# Designing a minibinder against mRNA interferase EndoA

The target is mRNA interferase EndoA: MDDKAKKLARWFCVKMYLQEKHENNNFRNWFTVRGDIYTCHFGENIGDEKCGIGRPVLIVSADNINRKSGNVIVVTLSKNIKWEDPITKRKLKYDTHYVLKKSKYPQLAFDSAVQCEDIRVVSKARLGQYICSVDLATDMKQIKKRLKSALQL

The starting binder is: SQRLRNFKKLDKMIAGWTPKESFELLDEVRQDLRAAARRNGEGQEELERIDAFFKDLADFVQEQIRLRQ

Backbone model:
């Protein structure tokens, strides 16, 4: 069996159900909060776009959007932290990444890189399990700087 | 209906699969969605909606297999 064809069929089943779940729920009224981390169903996508089911994402959209929209803007988290030198682990390979430590956020399964260049609008219907909330006074300020860098703002 | 159009599209995607492969996929997805609903604290109503959706889909797929014989 073609592994890609199986993944596409699996995603299509998930997509059909999530579409009906959206219709049965008023996700516009769900106040998802900036700084919250959720699992997210990305499914199958093209090229280097993020794919998969249940990947962690950070909500970065403004709360005035989050209060009223059926969509949020997210960035992805990755357990595969990219270092300039993987032996010394002193400097991240990308200036748009920021590490969240499991020691500070024990609900994360791993130390995780927030990939601020990996920006996507997603339907709230794609969001699954709440994981934790990023500290707005510290880490979220650093994440904001990486977001500005990724977009040259 | 939109559901029926979507079910037909899935059937086209899996038309070359064995019945075993097809029903294993449907059950795997159903169980994954049930597990996610439980982790999210969703109640019995959501689990029943998942089960009902996948029963209807499985019934549709079974009928398509029968029609090809």
């Amino acid at each position: 069996m073609d592994d890609k064809a199986k993944k596409l069929a699996r995603w299509f089943c998930v997509k059909m159900y999530l579409q009906e779940k959206h219709e049965n729920n008023n996700f516009r009224n769900w106040f998802t909060v900036r700084g919250d981390i959720y699992t997210c169903h990305f499914g199958e996508n093209i090229g280097d776009e993020k794919c998969g089911i249940g990947r962690p994402v950070l909500i970065v959209s403004a709360d005035n959007i989050n209060r009223k929209s059926g969509n949020v803007i997210v960035v992805t988290l990755s357990k595969n932290i990219k270092w300039e030198d993987p032996i010394t682990k002193r400097k991240l390979k990308y200036d748009t990444h920021y590490v969240l430590k499991k020691s500070k956020y024990p609900q994360l399964a791993f130390d995780s890189a927030v990939q601020c260049e990996d920006i996507r609008v997603v339907s709230k219907a794609r969001l699954g399990q709440y994981i934790c909330s990023v500290d707005l006074a510290t880490d979220m300020k650093q994440i904001k700087k990486r977001l500005k860098s990724a977009l040259q703002l | 209906s939109q559901r029926l159009r979507n079910f037909k599209k899935l059937d086209k995607m899996i038309a070359g699969w064995t019945p075993k492969e097809s029903f294993e996929l449907l059950d795997e997805v159903r169980q994954d969605l049930r597990a996610a609903a439980r982790r999210n604290g969703e109640g019995q109503e959501e689990l029943e909606r998942i089960d009902a959706f996948f029963k209807d889909l499985a019934d549709f797929v079974q009928e398509q297999i029968r029609l090809r014989q």

Every structure here is a computed model, and every verdict on binding is a prediction drawn from it, not a measurement.

Mutant 1. In the binder's second helix, V29 rests against target R10 and C13, and R39 against target Q129. Can you tell me whether V29A with R39K improves or worsens binding? Result: Improves it, by prediction, and this mutant becomes the parent, the design to beat. A29 keeps only C13, and K39 scarcely reaches Q129, but binder E28 and L33 gain packing against target R10 and V14. The smaller alanine may let the helix settle closer, though neither replacement is tested alone.

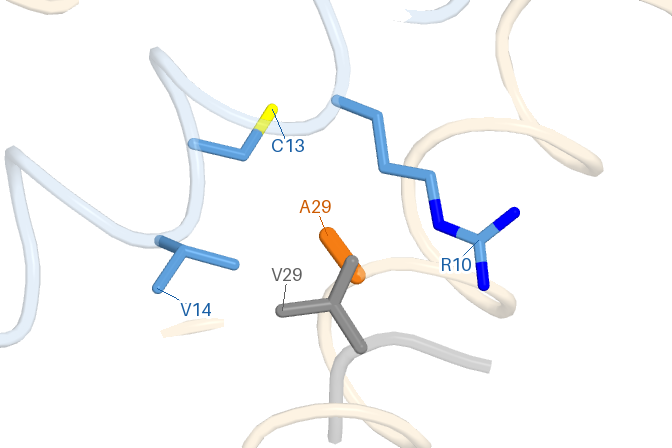
V29A beside target R10, C13 and V14, with the old side chain gray, the new one orange and target residues blue. Each close-up shows one of several predicted models, with close polar atoms joined by dashes; the description keeps to bonds found in a majority of the models.

Mutant 2. On the same helix, binder E21 has no lasting contact, while L33 lies against target V14 and Y17. If you tried E21K with L33R, what would you anticipate? Result: A steep predicted decline. The binder can no longer be placed with confidence, so there are no new contacts to read. Pushing a charge into a largely nonpolar patch is one plausible cause.

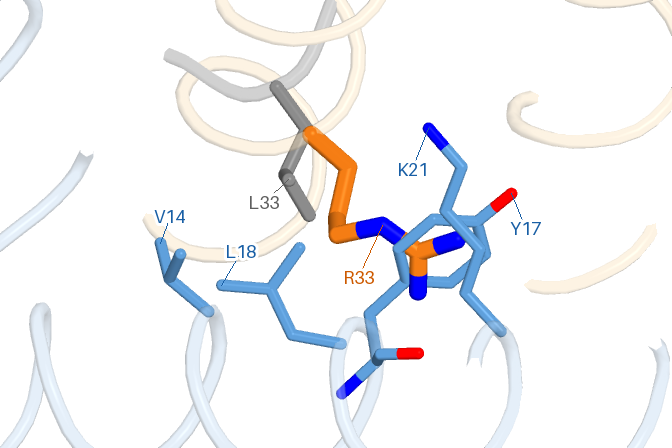
L33R laid onto the parent's pose, near target V14, Y17, L18 and K21.

Mutant 3. Is binding impaired by E21K alone, given that binder E21 has no steady partner? Result: Yes, it is predicted to be impaired, though less than with L33R added. K21 finds no partner either, and binder E28 gains a salt bridge to target K6. These contacts do not explain the loss, but a positive charge near K6 may be unfavorable.

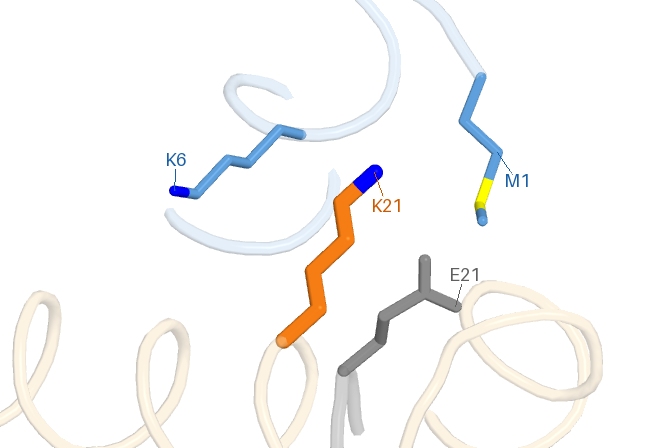
E21K with target M1 and K6.

Mutant 4. Binder I14, in the first helix, grazes target A9, and L25, in the second, covers target A9 and R10. True or false: with I14K and L25N, the binder no longer binds as well as the parent. Result: True, it is predicted to bind far less well. No reliable pose emerges. Losing two nonpolar side chains may disturb both the interface and the binder's own core.

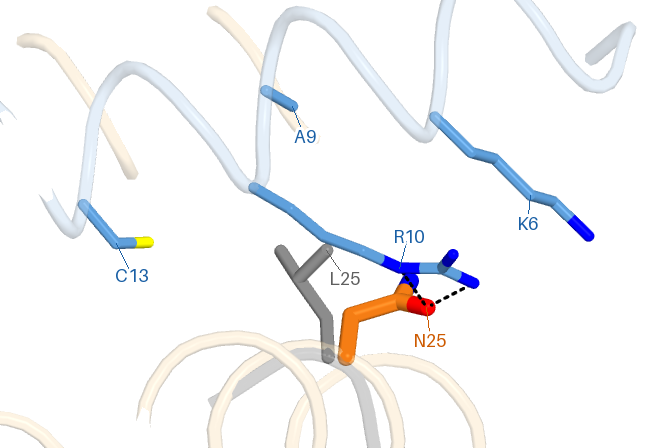
L25N among target K6, A9, R10 and C13.

Mutant 5. Again binder L25 starts on target A9 and R10, and L33 on target V14 and Y17. Is L25H with L33F an upgrade over the parent? Result: No, the model calls it a sideways move, and the parent stays. F33 keeps its neighbors and adds target H41 and I53, while H25 trades its own for target K6. Gains and losses may cancel.

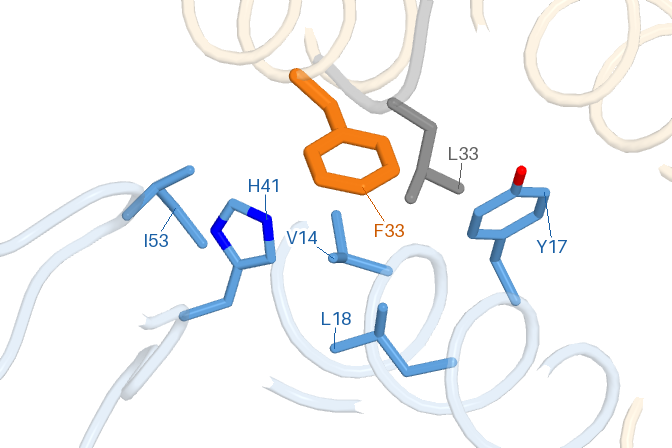
L33F with target V14, Y17, L18, H41 and I53.

Mutant 6. Binder I14 only brushes target A9. Could I14V weaken the interaction? Result: Unlikely; it is expected to stay similar, and the parent is kept. V14 brushes A9 too, suggesting that this peripheral position can spare a carbon while remaining nonpolar.

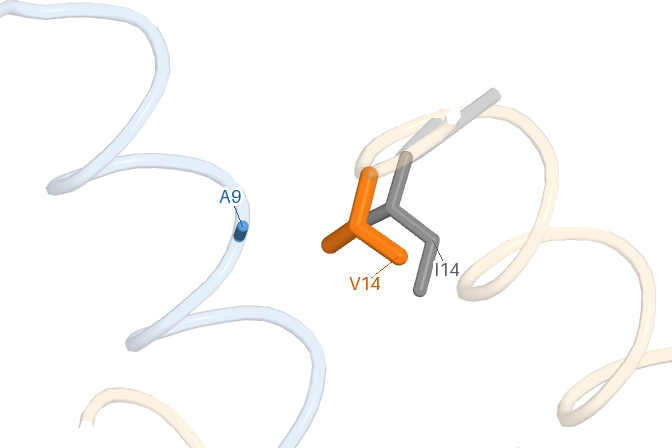
I14V next to target A9.

Mutant 7. In the second helix, binder E28 lies along target R10 and forms a salt bridge with it, while A29 touches target C13. Does E28Y with A29M improve or worsen binding? Result: Worsens it, in the model. Both new side chains contact R10, and M29 retains C13. However, R10 loses its salt bridges to binder positions 28 and 32, and binder L33 leaves target V14. The bulkier methionine may prop the helix away.

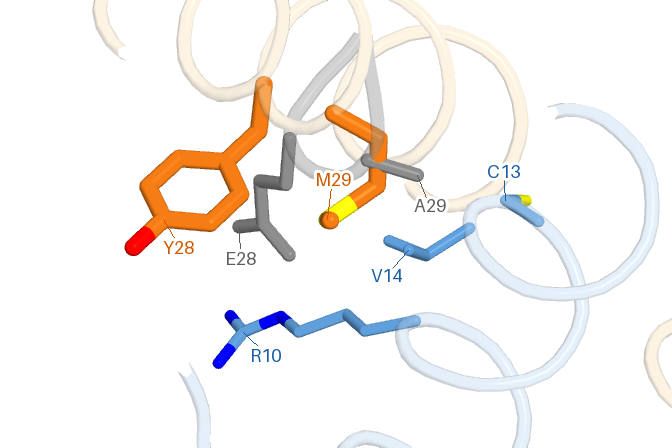
A29M and E28Y facing target R10, C13 and V14.

Mutant 8. Binder E28 pairs with target R10, and L33 meets target V14 and Y17. What would you anticipate from E28Y with L33S? Result: Essentially no predicted change, so the parent stands. Y28 leans on R10 without a salt bridge, and S33 hardly reaches its neighbors. New contacts from binder E21 to target K6 and from binder L25 to target C13 may compensate. Since E28Y is tolerated here, suspicion in the previous mutant falls on A29M.

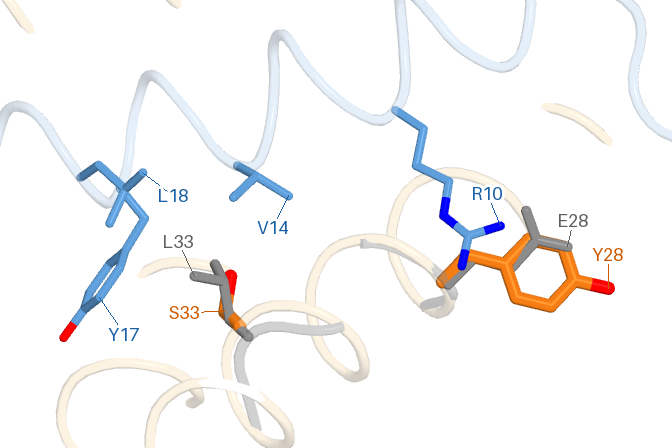
L33S and E28Y with target R10, V14, Y17 and L18.

Mutant 9. Binder K9, in the first helix, touches target F12. Its loop residue N40 contacts target G128 and hydrogen-bonds to the Q129 backbone. In its third helix, E46 hydrogen-bonds to target Y17 and pairs with target K21. Is binding impaired by K9R, N40F and E46D together? Result: Not at all; predicted binding is enhanced, and this becomes the parent. R9 stays on F12, D46 loses both polar links, and F40 nestles against target T39, Q129 and I131. The ring's added packing plausibly outweighs those losses, although its contribution is not isolated.

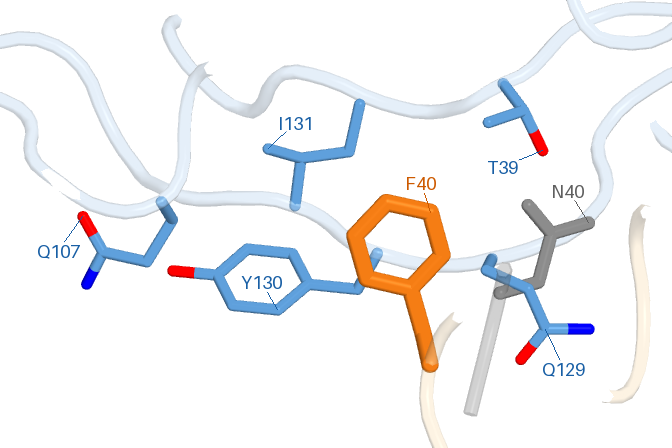
N40F near target T39, Q129, Y130 and I131, with the old binder laid onto the new pose.

Mutant 10. Binder L10, in the first helix, sits among target F12, C13 and M16, and loop residue E42 now touches target Q129. True or false: with L10V and E42Q, binding falls short of the parent's. Result: True, and by a wide predicted margin. The model finds no trustworthy placement. Valine is shorter and less suited to helices than leucine, so it may underfill a central contact, but E42Q could share the blame.

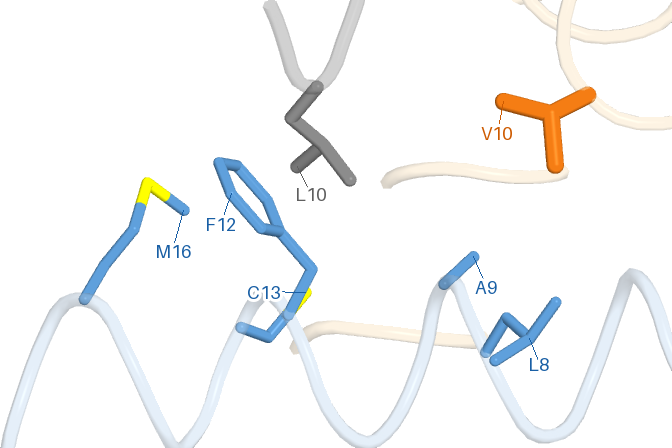
L10V laid onto the parent's pose, among target L8, A9, F12, C13 and M16.

Mutant 11. Binder W17, in the loop after the first helix, contacts target M1, K6 and A9. Is W17L an upgrade? Result: Yes, a predicted upgrade, and it is carried forward. L17 keeps only M1, but binder L10 now reaches target A9, L25 reaches target K6, and L33 reaches target H41. Removing a bulky ring at the edge seems to let both helices seat better.

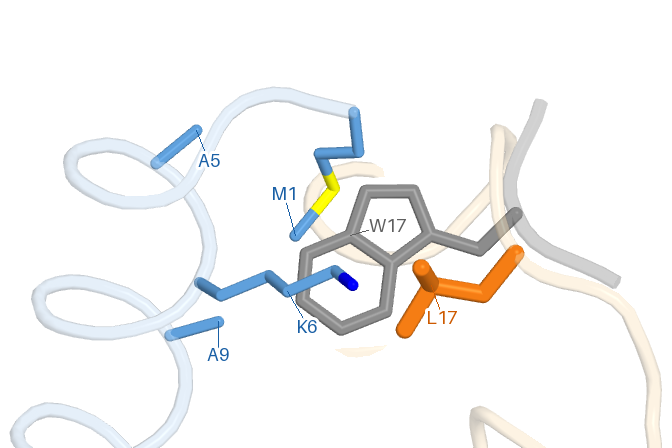
W17L beside target M1, A5, K6 and A9.

Mutant 12. Binder L33 now contacts target V14, Y17 and H41. One turn along, A36 skims target T39, H41, I53, G54 and Q129. Could L33Y with A36L weaken the interaction? Result: Yes, it is predicted to weaken it greatly. Y33 exchanges H41 for target L18, L36 presses on H41 and I53, and binder D32 loses its contact with I53. An aromatic ring at 33 is tolerated in mutant 5, so crowding at 36 or burial of the tyrosine hydroxyl may be responsible.

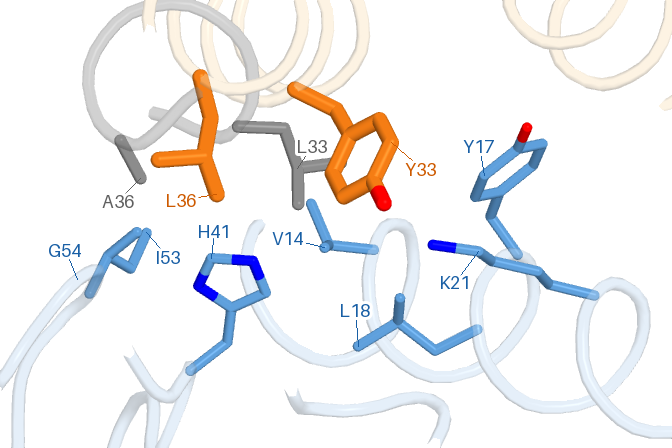
L33Y and A36L with target V14, Y17, L18, H41 and I53.

Mutant 13. Binder R9 rests on target F12, and F40 on target T39, Q129 and I131. Can you tell me whether reverting both, with R9K and F40N, improves or worsens binding? Result: Worsens it, as computed. K9 still touches F12. N40 keeps Q129 and hydrogen-bonds to the backbone of target Y130, but gives up T39 and I131. This suggests that the patch rewards aromatic packing more than a hydrogen bond.

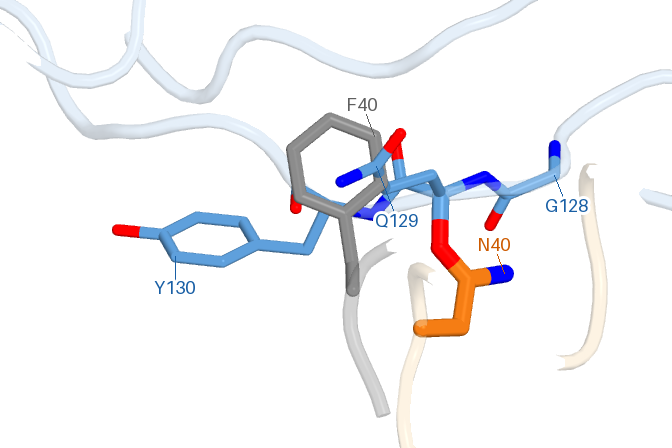
F40N near target G128, Q129 and Y130, with the old binder laid onto the new pose.

Mutant 14. Binder E28 forms its salt bridge with target R10, while E42 now only grazes target Q129. If you shortened both, with E28D and E42D, what would you expect? Result: Essentially no change in predicted binding, and the parent remains. Both aspartates reproduce the old contacts, so the flexible arginine apparently accommodates either length of acid.

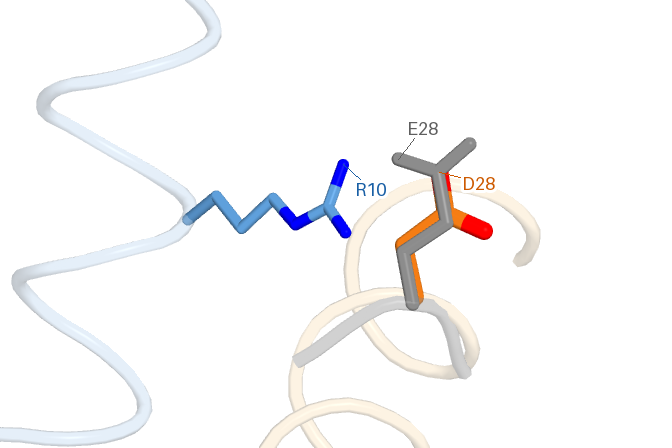
E28D opposite target R10.

Mutant 15. Binder F40 covers target T39, Q129 and I131, and F54, in the third helix, touches target C13. Is binding impaired by F40L with F54L? Result: Yes, severely, according to the prediction. Neither leucine holds a steady contact, and binder L33 loses target H41. Leucine is nonpolar but probably lacks the ring's reach and broad face at one or both sites.

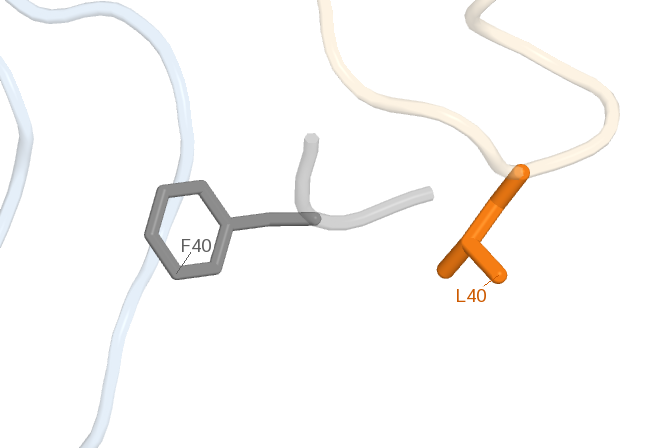
F40L, with the old binder laid onto the new pose and no target residue close enough to draw.

Mutant 16. Binder D32, in the second helix, makes a salt bridge with target R10 and touches target I53. True or false: with D32G, the binder no longer binds as well as the parent. Result: False; it is predicted to bind about as well, and the parent is retained. G32 loses the bridge and scarcely meets I53, and binder A29 leaves target C13. Perhaps binder E28 is partner enough for R10.

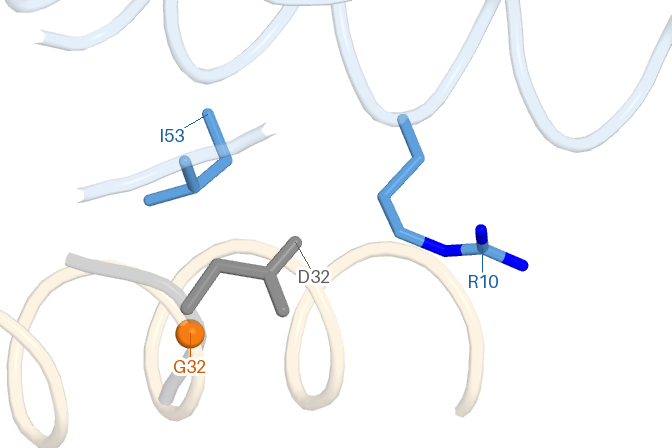
D32G with target R10 and I53.

The best design is mutant 11, which carries K9R, W17L, V29A, R39K, N40F and E46D. Its interface is modeled with confidence, and it is predicted to bind far better than the starting binder.

Its sequence is: SQRLRNFKRLDKMIAGLTPKESFELLDEARQDLRAAARKFGEGQEDLERIDAFFKDLADFVQEQIRLRQ

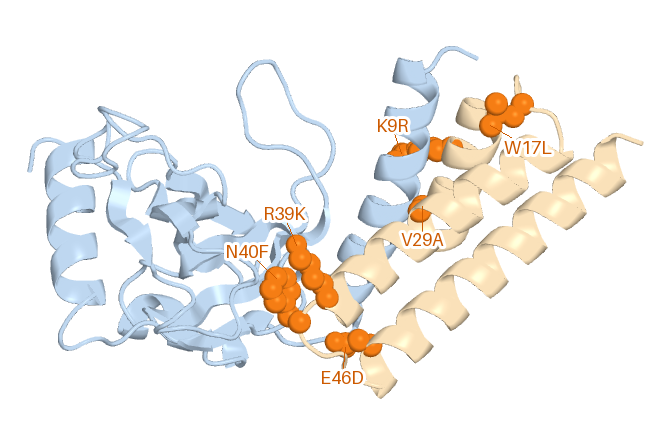
The whole final complex, with the target pale blue, the binder pale orange and side chains that differ from the start as orange spheres.

What, then, does this target want? The predictions favor a nonpolar face along the target helix from L8 to Y17, supplied by binder F7, L10, M13, L25, L33, I50, F53, F54 and L57, with an aromatic ring at binder 40 reaching target T39, Q129 and I131. They favor leucine over tryptophan at binder 17 and, judging from combined replacements, small residues at 29 and 36. Binder R3 pairs with target E20, and acids at binder 28 and 32 pair with target R10, where either bridge appears dispensable if the other remains.

The predictions disfavor lysine at binder 21, especially together with arginine at 33. They also count against the pairs that shorten L10, make both I14 and L25 polar, enlarge A29 or A36, or remove the rings of F40 and F54.